# Fitting an antibody to a heavy-metal-associated domain

How do you grip a surface that mixes grease with charge? On the heavy-metal-associated domain-containing protein from Ignavibacteria bacterium, our site sets methionine and alanine among lysines on helices, with a glutamate on a neighbouring loop. A binder has to cover the nonpolar atoms while compensating any charged group that it pulls out of water.

Target: MTNKYKVTGMTCSHCVAMVQKTLSGIEGLESVIVTLDPPEAEIKMNHHIEISILNSILEKAGNYKLEESENSNSKECAD

Starting antibody Fv: VH: QVQLVESGGGLVKPGGSLRLSCAASGFTFSVYRMTWIRQAPGQGLEWVSYISQRGRKTYYADSVKGRFTISRDNAKNSLFLQMNSLRVEDTAVYYCARDEIVPGMDVWGQGTTVTVSS VL: DIQMTQSPSSLSASVGDRVTITCRASQSVLMFVNWYQQKPGKAPKLLIYAADRLESGVPSRFSGSGSGTDFTLTISSLQPEDFATYYCQQDVTNYPYTFGQGTRLEIK

Modelled complex:
Amino acid sequence: MTNKYKVTGMTCSHCVAMVQKTLSGIEGLESVIVTLDPPEAEIKMNHHIEISILNSILEKAGNYKLEESENSNSKECAD
Amino acid sequence: QVQLVESGGGLVKPGGSLRLSCAASGFTFSVYRMTWIRQAPGQGLEWVSYISQRGRKTYYADSVKGRFTISRDNAKNSLFLQMNSLRVEDTAVYYCARDEIVPGMDVWGQGTTVTVSS
Amino acid sequence: DIQMTQSPSSLSASVGDRVTITCRASQSVLMFVNWYQQKPGKAPKLLIYAADRLESGVPSRFSGSGSGTDFTLTISSLQPEDFATYYCQQDVTNYPYTFGQGTRLEIK
Repeated sequence: MTNKYKVTGMTCSHCVAMVQKTLSGIEGLESVIVTLDPPEAEIKMNHHIEISILNSILEKAGNYKLEESENSNSKECAD
Repeated sequence: QVQLVESGGGLVKPGGSLRLSCAASGFTFSVYRMTWIRQAPGQGLEWVSYISQRGRKTYYADSVKGRFTISRDNAKNSLFLQMNSLRVEDTAVYYCARDEIVPGMDVWGQGTTVTVSS
Repeated sequence: DIQMTQSPSSLSASVGDRVTITCRASQSVLMFVNWYQQKPGKAPKLLIYAADRLESGVPSRFSGSGSGTDFTLTISSLQPEDFATYYCQQDVTNYPYTFGQGTRLEIK
């Protein structure tokens, strides 16, 4: 399943790289694409991983936080 | 309170086998990547192997690929390194470390010594 | 593989000195360089991650800087407990990791 999250705290390309690396290191995340404009993470998961777990890992990388978005339940290829 | 303890090192002849263990305590083992690092006598640090949080992905340095197998048992908070076809150049102190992805390897064990000699 | 080259290989200094150790990557590692301290007979200890972020519990006299290929660890006022070997390490990708060859810091 592919979910989109808003990402707070990113201000530059180094921030994007930090979030990208952190999320890409989590097992079960098959695809992670992080952008600055818009500030979002698009994540394809093998199984659902709670946003609170993702944020607990991300917290150690910096002042970054994922937030639910209106598109979080959409299937990218089914649309 | 956060602790990693290696065991299983010893003296072994070339071509022999050893199994290293790493016992974890004081943290939620299953949410961390785990790594083996070695250090030959008088030498620097060398990455050996890496295992994902649930064990589905494993990676090896070219120098050990095909001879070493990393594994974990999350129910027992344990990390393992099966070392087969040992060579003299595998002689080192072996450390296990937990990996926080960005902060790097923040907790290390004290190491276990492997000596491969005739 | 990305090679990490430390300078100097060894260094003698006195308590109170300002010490600088450098690390050069063979290609850009962005900011993904960690610094470790290792005392004889002990495991390495993480000091700095992401080039310039101080690990919890590490004294503020340690600092890191750099991005791309050139990185520096600085100890602003050397203390007796700082005599050790220091390693840089890159983790720009999730594997493989590579370490510098180490810098041995000795008492003068």

The structures and binding effects described here may be plausible, but all are computed, not measured. Binder residues carry HC (heavy chain) or LC (light chain), and residues without a prefix belong to the target. Numbering is sequential along each chain. Each mutant is built on, and compared with, the best design so far.

## HC R33S and HC Q53Y

Is binding preserved in this mutant?

Result: No, it's predicted to be greatly reduced. HC Q53 hydrogen-bonds to the backbone of G25 and E27, while HC R33 sits near the like-charged K21. The mutant cannot be placed reliably on the target. A bulky tyrosine may cost more than relieving that repulsion gains, but the two effects aren't separated.

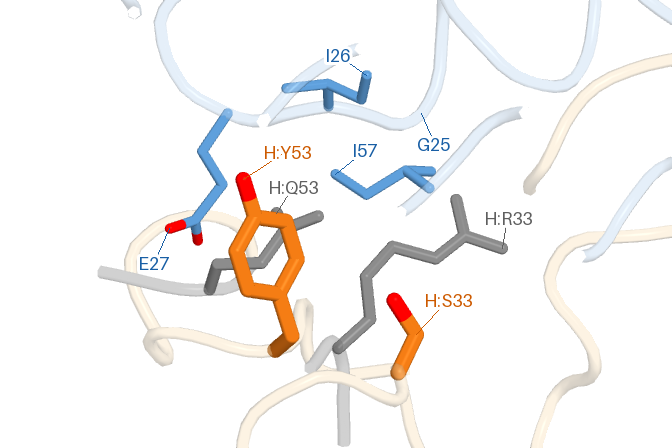
HC Q53Y and HC R33S near G25 and E27, with old side chains gray, new ones orange and target residues blue. In every panel, a dashed line is a polar contact in that particular model; the description keeps to bonds found in a majority of the models.

## HC P103F and LC F32W

Any binding benefit from these larger side chains?

Result: None. They're a major predicted liability. LC F32 rests against A17, M18 and K21, whereas HC P103 only grazes K60. No dependable bound structure emerges, so crowding by either new ring is just a possible explanation.

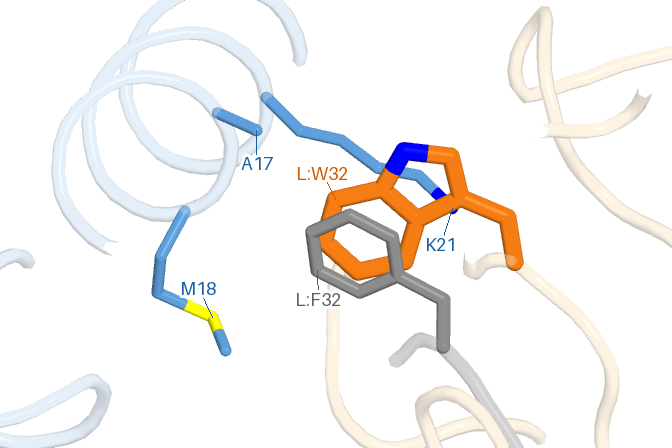
LC F32W beside A17, M18 and K21.

## HC R54L and LC P96I

Would this pair compromise the binder's hold?

Result: Unlikely; the hold is predicted to tighten. HC L54 lies against E27 and hydrogen-bonds to it through the backbone, just as the arginine does. LC position 96 makes no lasting target contact either way, and LC A50 loses touch with M18. The contacts don't explain the gain, but both substitutions are carried forward.

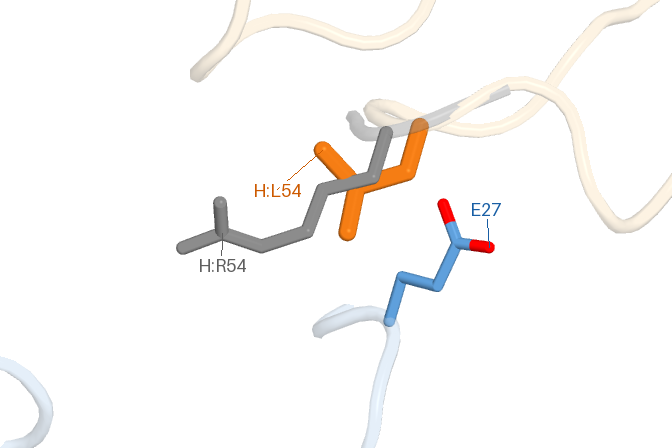
HC R54L beside E27.

## HC R56S and HC I101V

What's the verdict on these smaller residues?

Result: Neutral. Predicted binding is about the same, and neither is kept. HC S56 replaces a salt bridge to E27 with a hydrogen bond and retains the backbone bond. HC V101 still covers T22 and G25 but loses its backbone bond to K21, which gains a hydrogen bond from LC N94. These exchanges may roughly cancel.

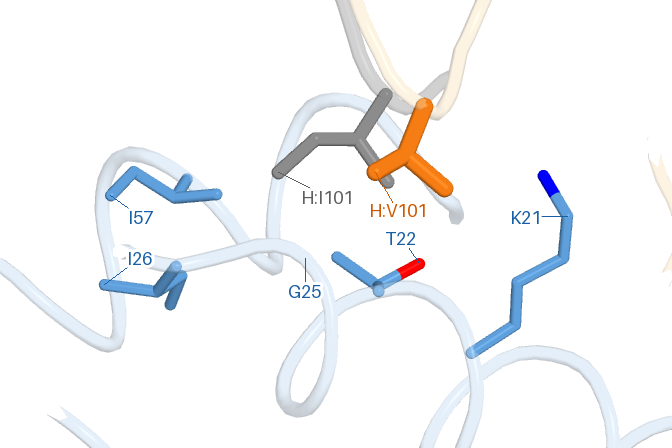
HC I101V among K21, T22 and G25.

## HC L54K and LC M31Q

Would these polar replacements hurt the grip?

Result: No, binding is expected to hold about steady. HC K54 keeps the same E27 contacts, as suits a bond made by the backbone. LC Q31 gives up methionine's contact with M18 but adds a hydrogen bond to the H14 backbone, perhaps an even trade. Neither is adopted.

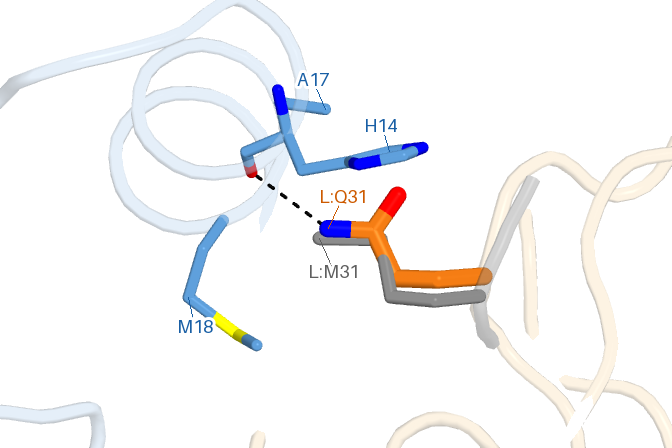
LC M31Q near H14, A17 and M18.

## HC S52D and LC Y95D

What happens when the binder carries these two aspartates?

Result: Predicted binding deteriorates. HC S52 hydrogen-bonds to E27, but aspartate scarcely reaches it, and the backbone bonds from HC Q53, HC L54 and HC R56 to E27 disappear too. Repulsion between carboxylates is a likely cause. LC position 95 has no stable contact before or after.

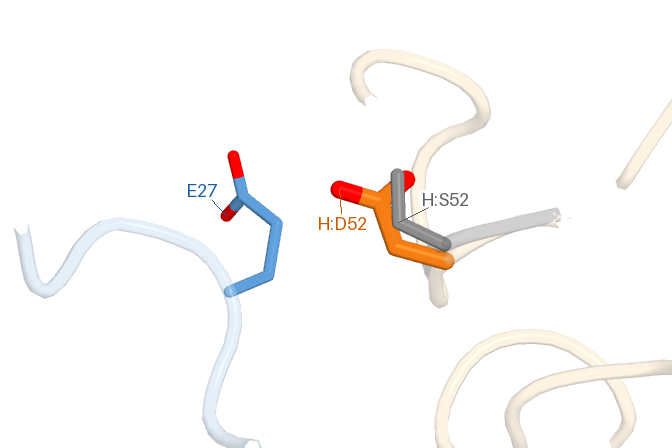
HC S52D beside E27.

## HC V102E and LC F32N

Does binding survive these substitutions?

Result: It's predicted to fall sharply. HC V102 covers M18 and A61, and LC F32 also meets M18. The mutant has no trustworthy bound arrangement. Plausibly, these polar side chains would have to shed water without finding good partners on the nonpolar patch.

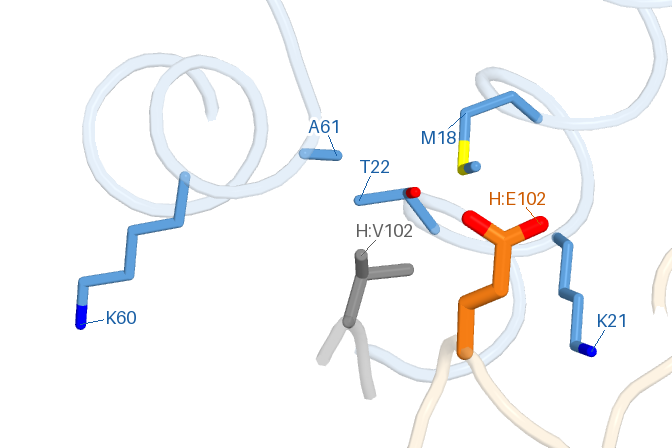
HC V102E near M18, K60 and A61.

## HC G55R and LC F32V

Is there any benefit from this pair?

Result: None. It's a predicted liability. LC V32 keeps contact with K21 but lacks the ring's reach to A17 and M18. HC V102 also leaves M18, and HC Q53 loses its bond to G25. New contacts, including LC L30 with A17, apparently don't compensate. HC position 55 stays at the fringe of E27.

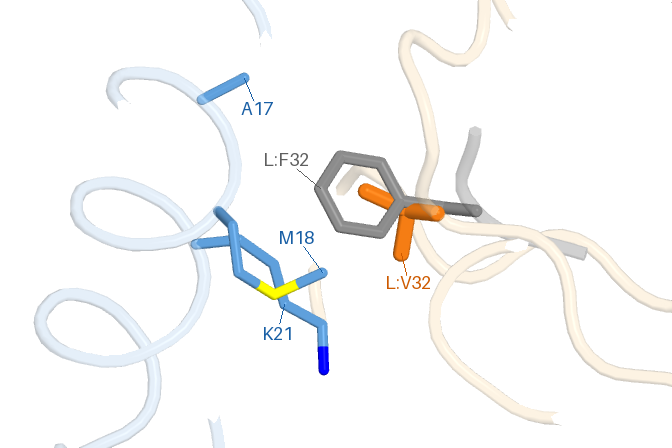
LC F32V beside A17, M18 and K21.

## HC I101N and LC F32G

Would these changes loosen the hold?

Result: Yes, severely, according to the prediction. HC I101 lies over T22 and G25, with its backbone bonded to K21. Asparagine makes that side chain polar, while glycine removes the LC F32 ring altogether. Lost hydrophobic contact is a reasonable guess, though the mutant's placement is too uncertain to inspect.

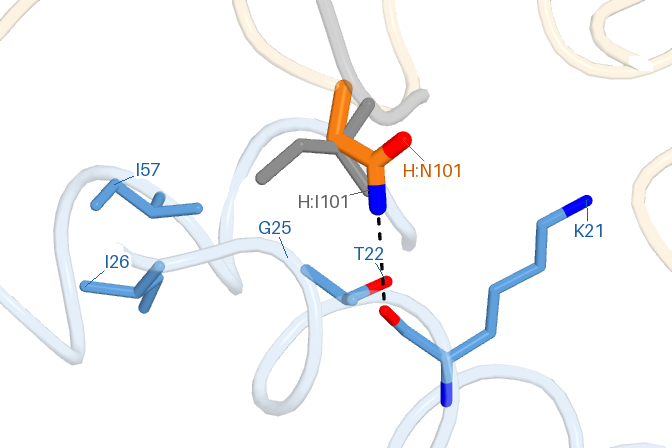
HC I101N among K21, T22 and G25.

## LC M31Y and LC V92F

What's the verdict on adding these aromatic rings?

Result: Unfavourable, with weaker predicted binding. LC Y31 retains H14 but loses M18, and LC F92 gives up valine's marginal contact with K21. The HC I101 backbone bond to K21 also goes. The rings may fit less well, despite new hydrogen bonds elsewhere.

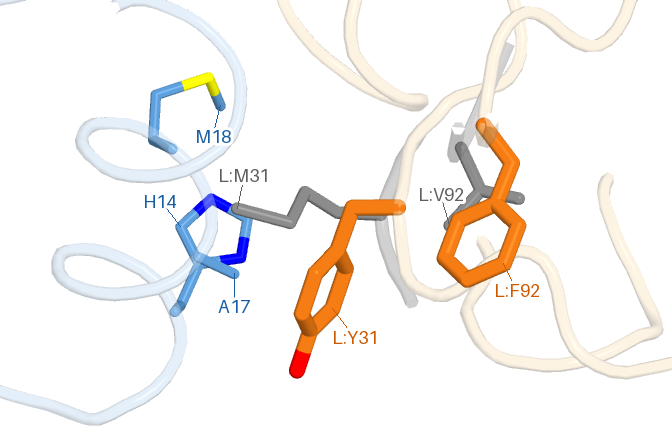
LC M31Y and LC V92F, with H14, A17 and M18.

## HC R33W and LC M31F

Would this mutant hurt the binder's grip?

Result: Yes, it's expected to weaken it greatly. Locally, things look attractive: HC W33 gains a hydrogen bond to the G25 backbone, and LC F31 adds A17 to its H14 and M18 contacts. But K21 loses both its salt bridge to LC D91 and its bond to the HC I101 backbone, which may outweigh those gains.

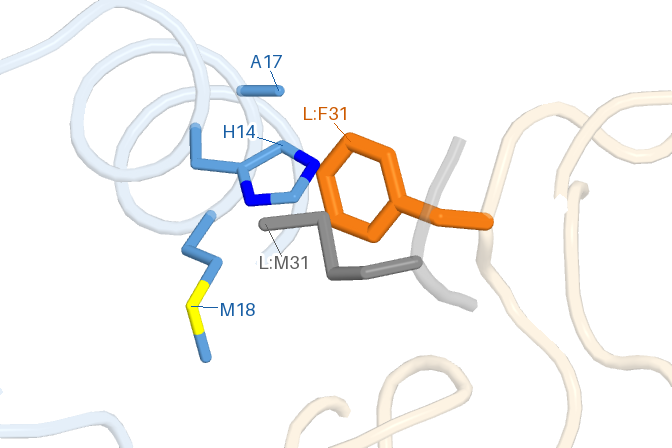
LC M31F near H14, A17 and M18.

## HC V102Y and LC N94Y

What happens to binding with these two tyrosines?

Result: It deteriorates markedly in the model. HC Y102 meets M18 and A61, as valine does. LC Y94 trades a hydrogen bond to the K21 backbone for contact with S24 and G25, while HC I101 loses G25 and its own K21 bond. The added bulk may displace that loop.

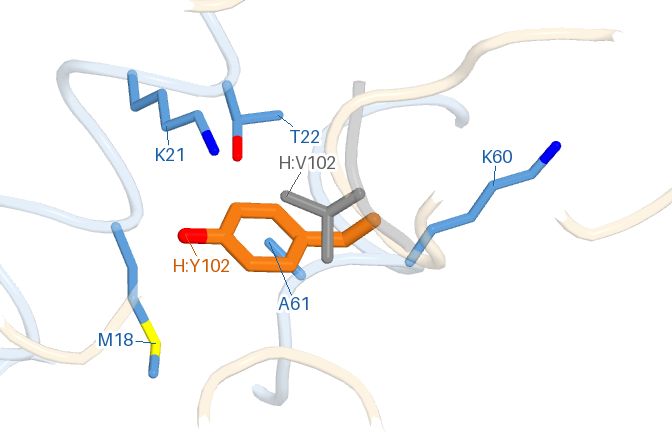
HC V102Y near M18, K21 and A61.

## HC E100D and LC L30I

Is binding preserved with these conservative substitutions?

Result: Preserved and improved, the prediction says. HC D100 keeps the K60 salt bridge with a shorter side chain that no longer lies against the lysine. LC I30 settles onto A17, which leucine only brushes. A less flexible salt bridge or a snugger nonpolar fit could be responsible. Both are carried forward.

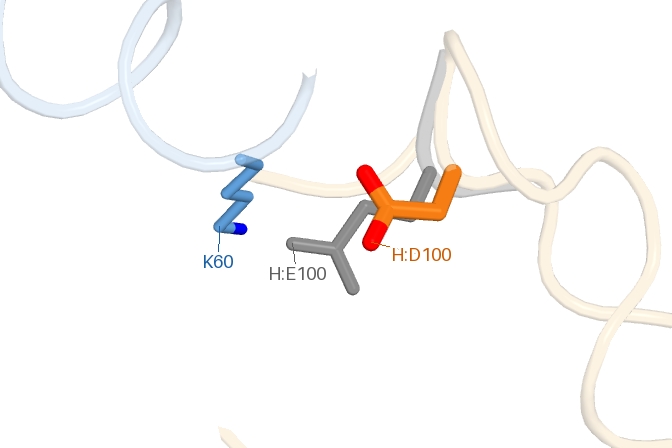
HC E100D beside K60.

## HC K57N, HC P103E and LC Y95G

Any binding benefit from this trio?

Result: Yes, a predicted benefit, and all three are kept. HC N57 remains at the edge of E27 and drops a faint contact with L29. The other two positions make no persistent target contact before or after. The binder becomes more negative, which might suit the site's lysines, but direct contacts offer no explanation.

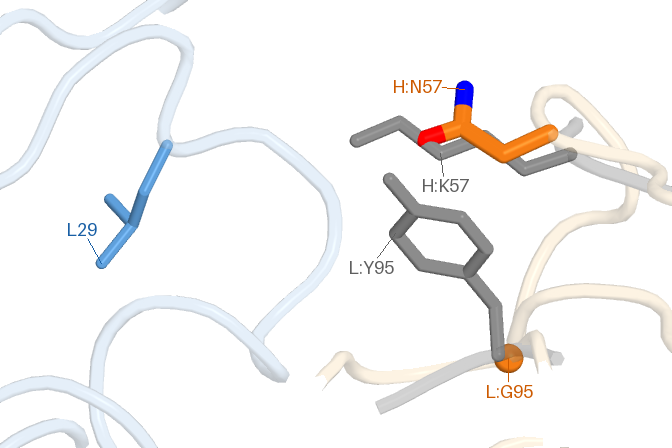
HC K57N and LC Y95G, with L29.

## HC R33K, LC F32M and LC D91Y

Would this combination compromise the hold?

Result: Yes, the modelled hold is far weaker. LC D91 secures K21 with a salt bridge and a backbone hydrogen bond, and tyrosine keeps neither. LC M32 retains M18 and K21 but loses A17, while HC K33 has no consistent contact. Depriving K21 of its countercharge probably contributes.

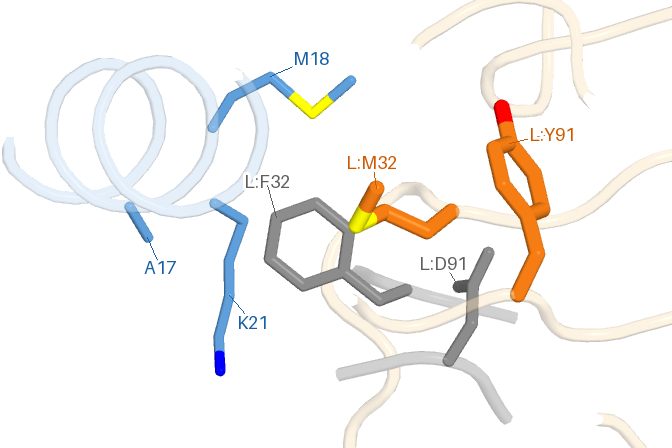
LC F32M and LC D91Y beside A17, M18 and K21.

## HC R33L, LC M31H and LC N94Y

What's the verdict on these three substitutions?

Result: Unfavourable, with much weaker predicted binding. HC L33 still skims G25, and LC H31 still meets H14 and M18. LC Y94 adds contact with S24 but loses the hydrogen bond to the K21 backbone, and HC I101 loses its K21 bond too. This echoes the earlier LC N94Y mutant, casting suspicion on the tyrosine without isolating it.

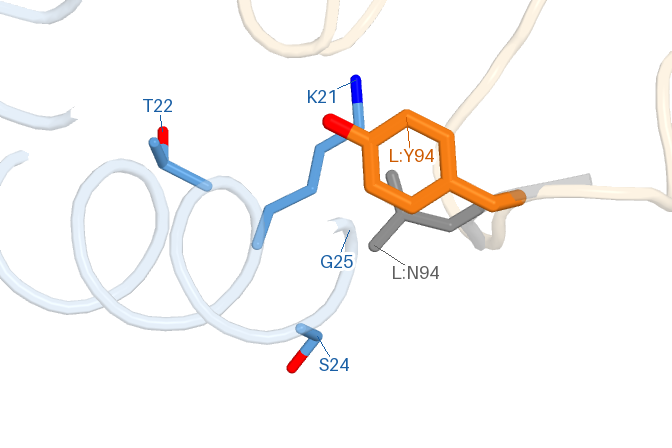
LC N94Y near K21, S24 and G25.

## The final design

The best design overall combines HC R54L, HC K57N, HC E100D and HC P103E with LC L30I, LC Y95G and LC P96I. It is predicted to bind far better than the start, and its interface is modelled with confidence.

Final sequence: VH: QVQLVESGGGLVKPGGSLRLSCAASGFTFSVYRMTWIRQAPGQGLEWVSYISQLGRNTYYADSVKGRFTISRDNAKNSLFLQMNSLRVEDTAVYYCARDDIVEGMDVWGQGTTVTVSS VL: DIQMTQSPSSLSASVGDRVTITCRASQSVIMFVNWYQQKPGKAPKLLIYAADRLESGVPSRFSGSGSGTDFTLTISSLQPEDFATYYCQQDVTNGIYTFGQGTRLEIK

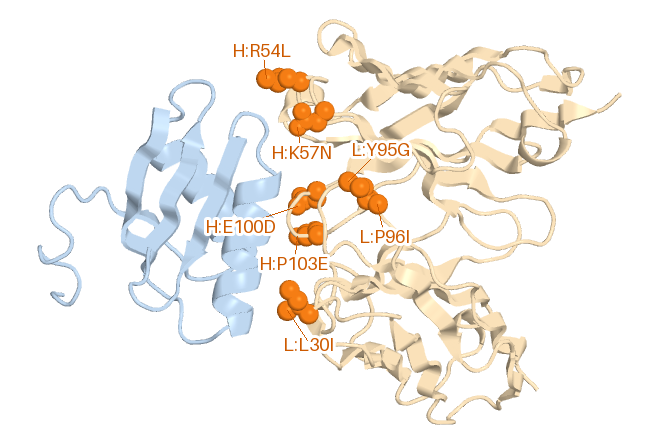
The final complex, with the target pale blue, the binder pale orange and side chains that differ from the start as orange spheres.

## What this target wants

Substitutions always came in groups, so lessons about single positions are inferences.

Around K21, the predictions favour an acid at LC 91 and a compact hydrogen-bonding residue, asparagine, at LC 94. The HC I101 backbone bond to K21 vanishes in several weaker mutants, but also in a neutral one, so it isn't decisive alone.

At E27, they favour a small hydroxyl at HC 52, supported by backbone bonds from HC 53, HC 54 and HC 56. The latter two positions tolerate some side-chain variety. K60 pairs with an acid at HC 100, aspartate in the best design.

Across the helical surface, they favour phenylalanine at LC 32 and moderately sized nonpolar residues at LC 30, LC 31, HC 101 and HC 102, although glutamine appears acceptable at LC 31. Every mutant replacing LC F32 fares worse. So does every mutant replacing HC R33, despite that arginine's sparse contacts.

The predictions argue against an acid at HC 52, polar replacements at HC 101 or HC 102, and bulky rings that gain contact at the expense of K21's polar partners.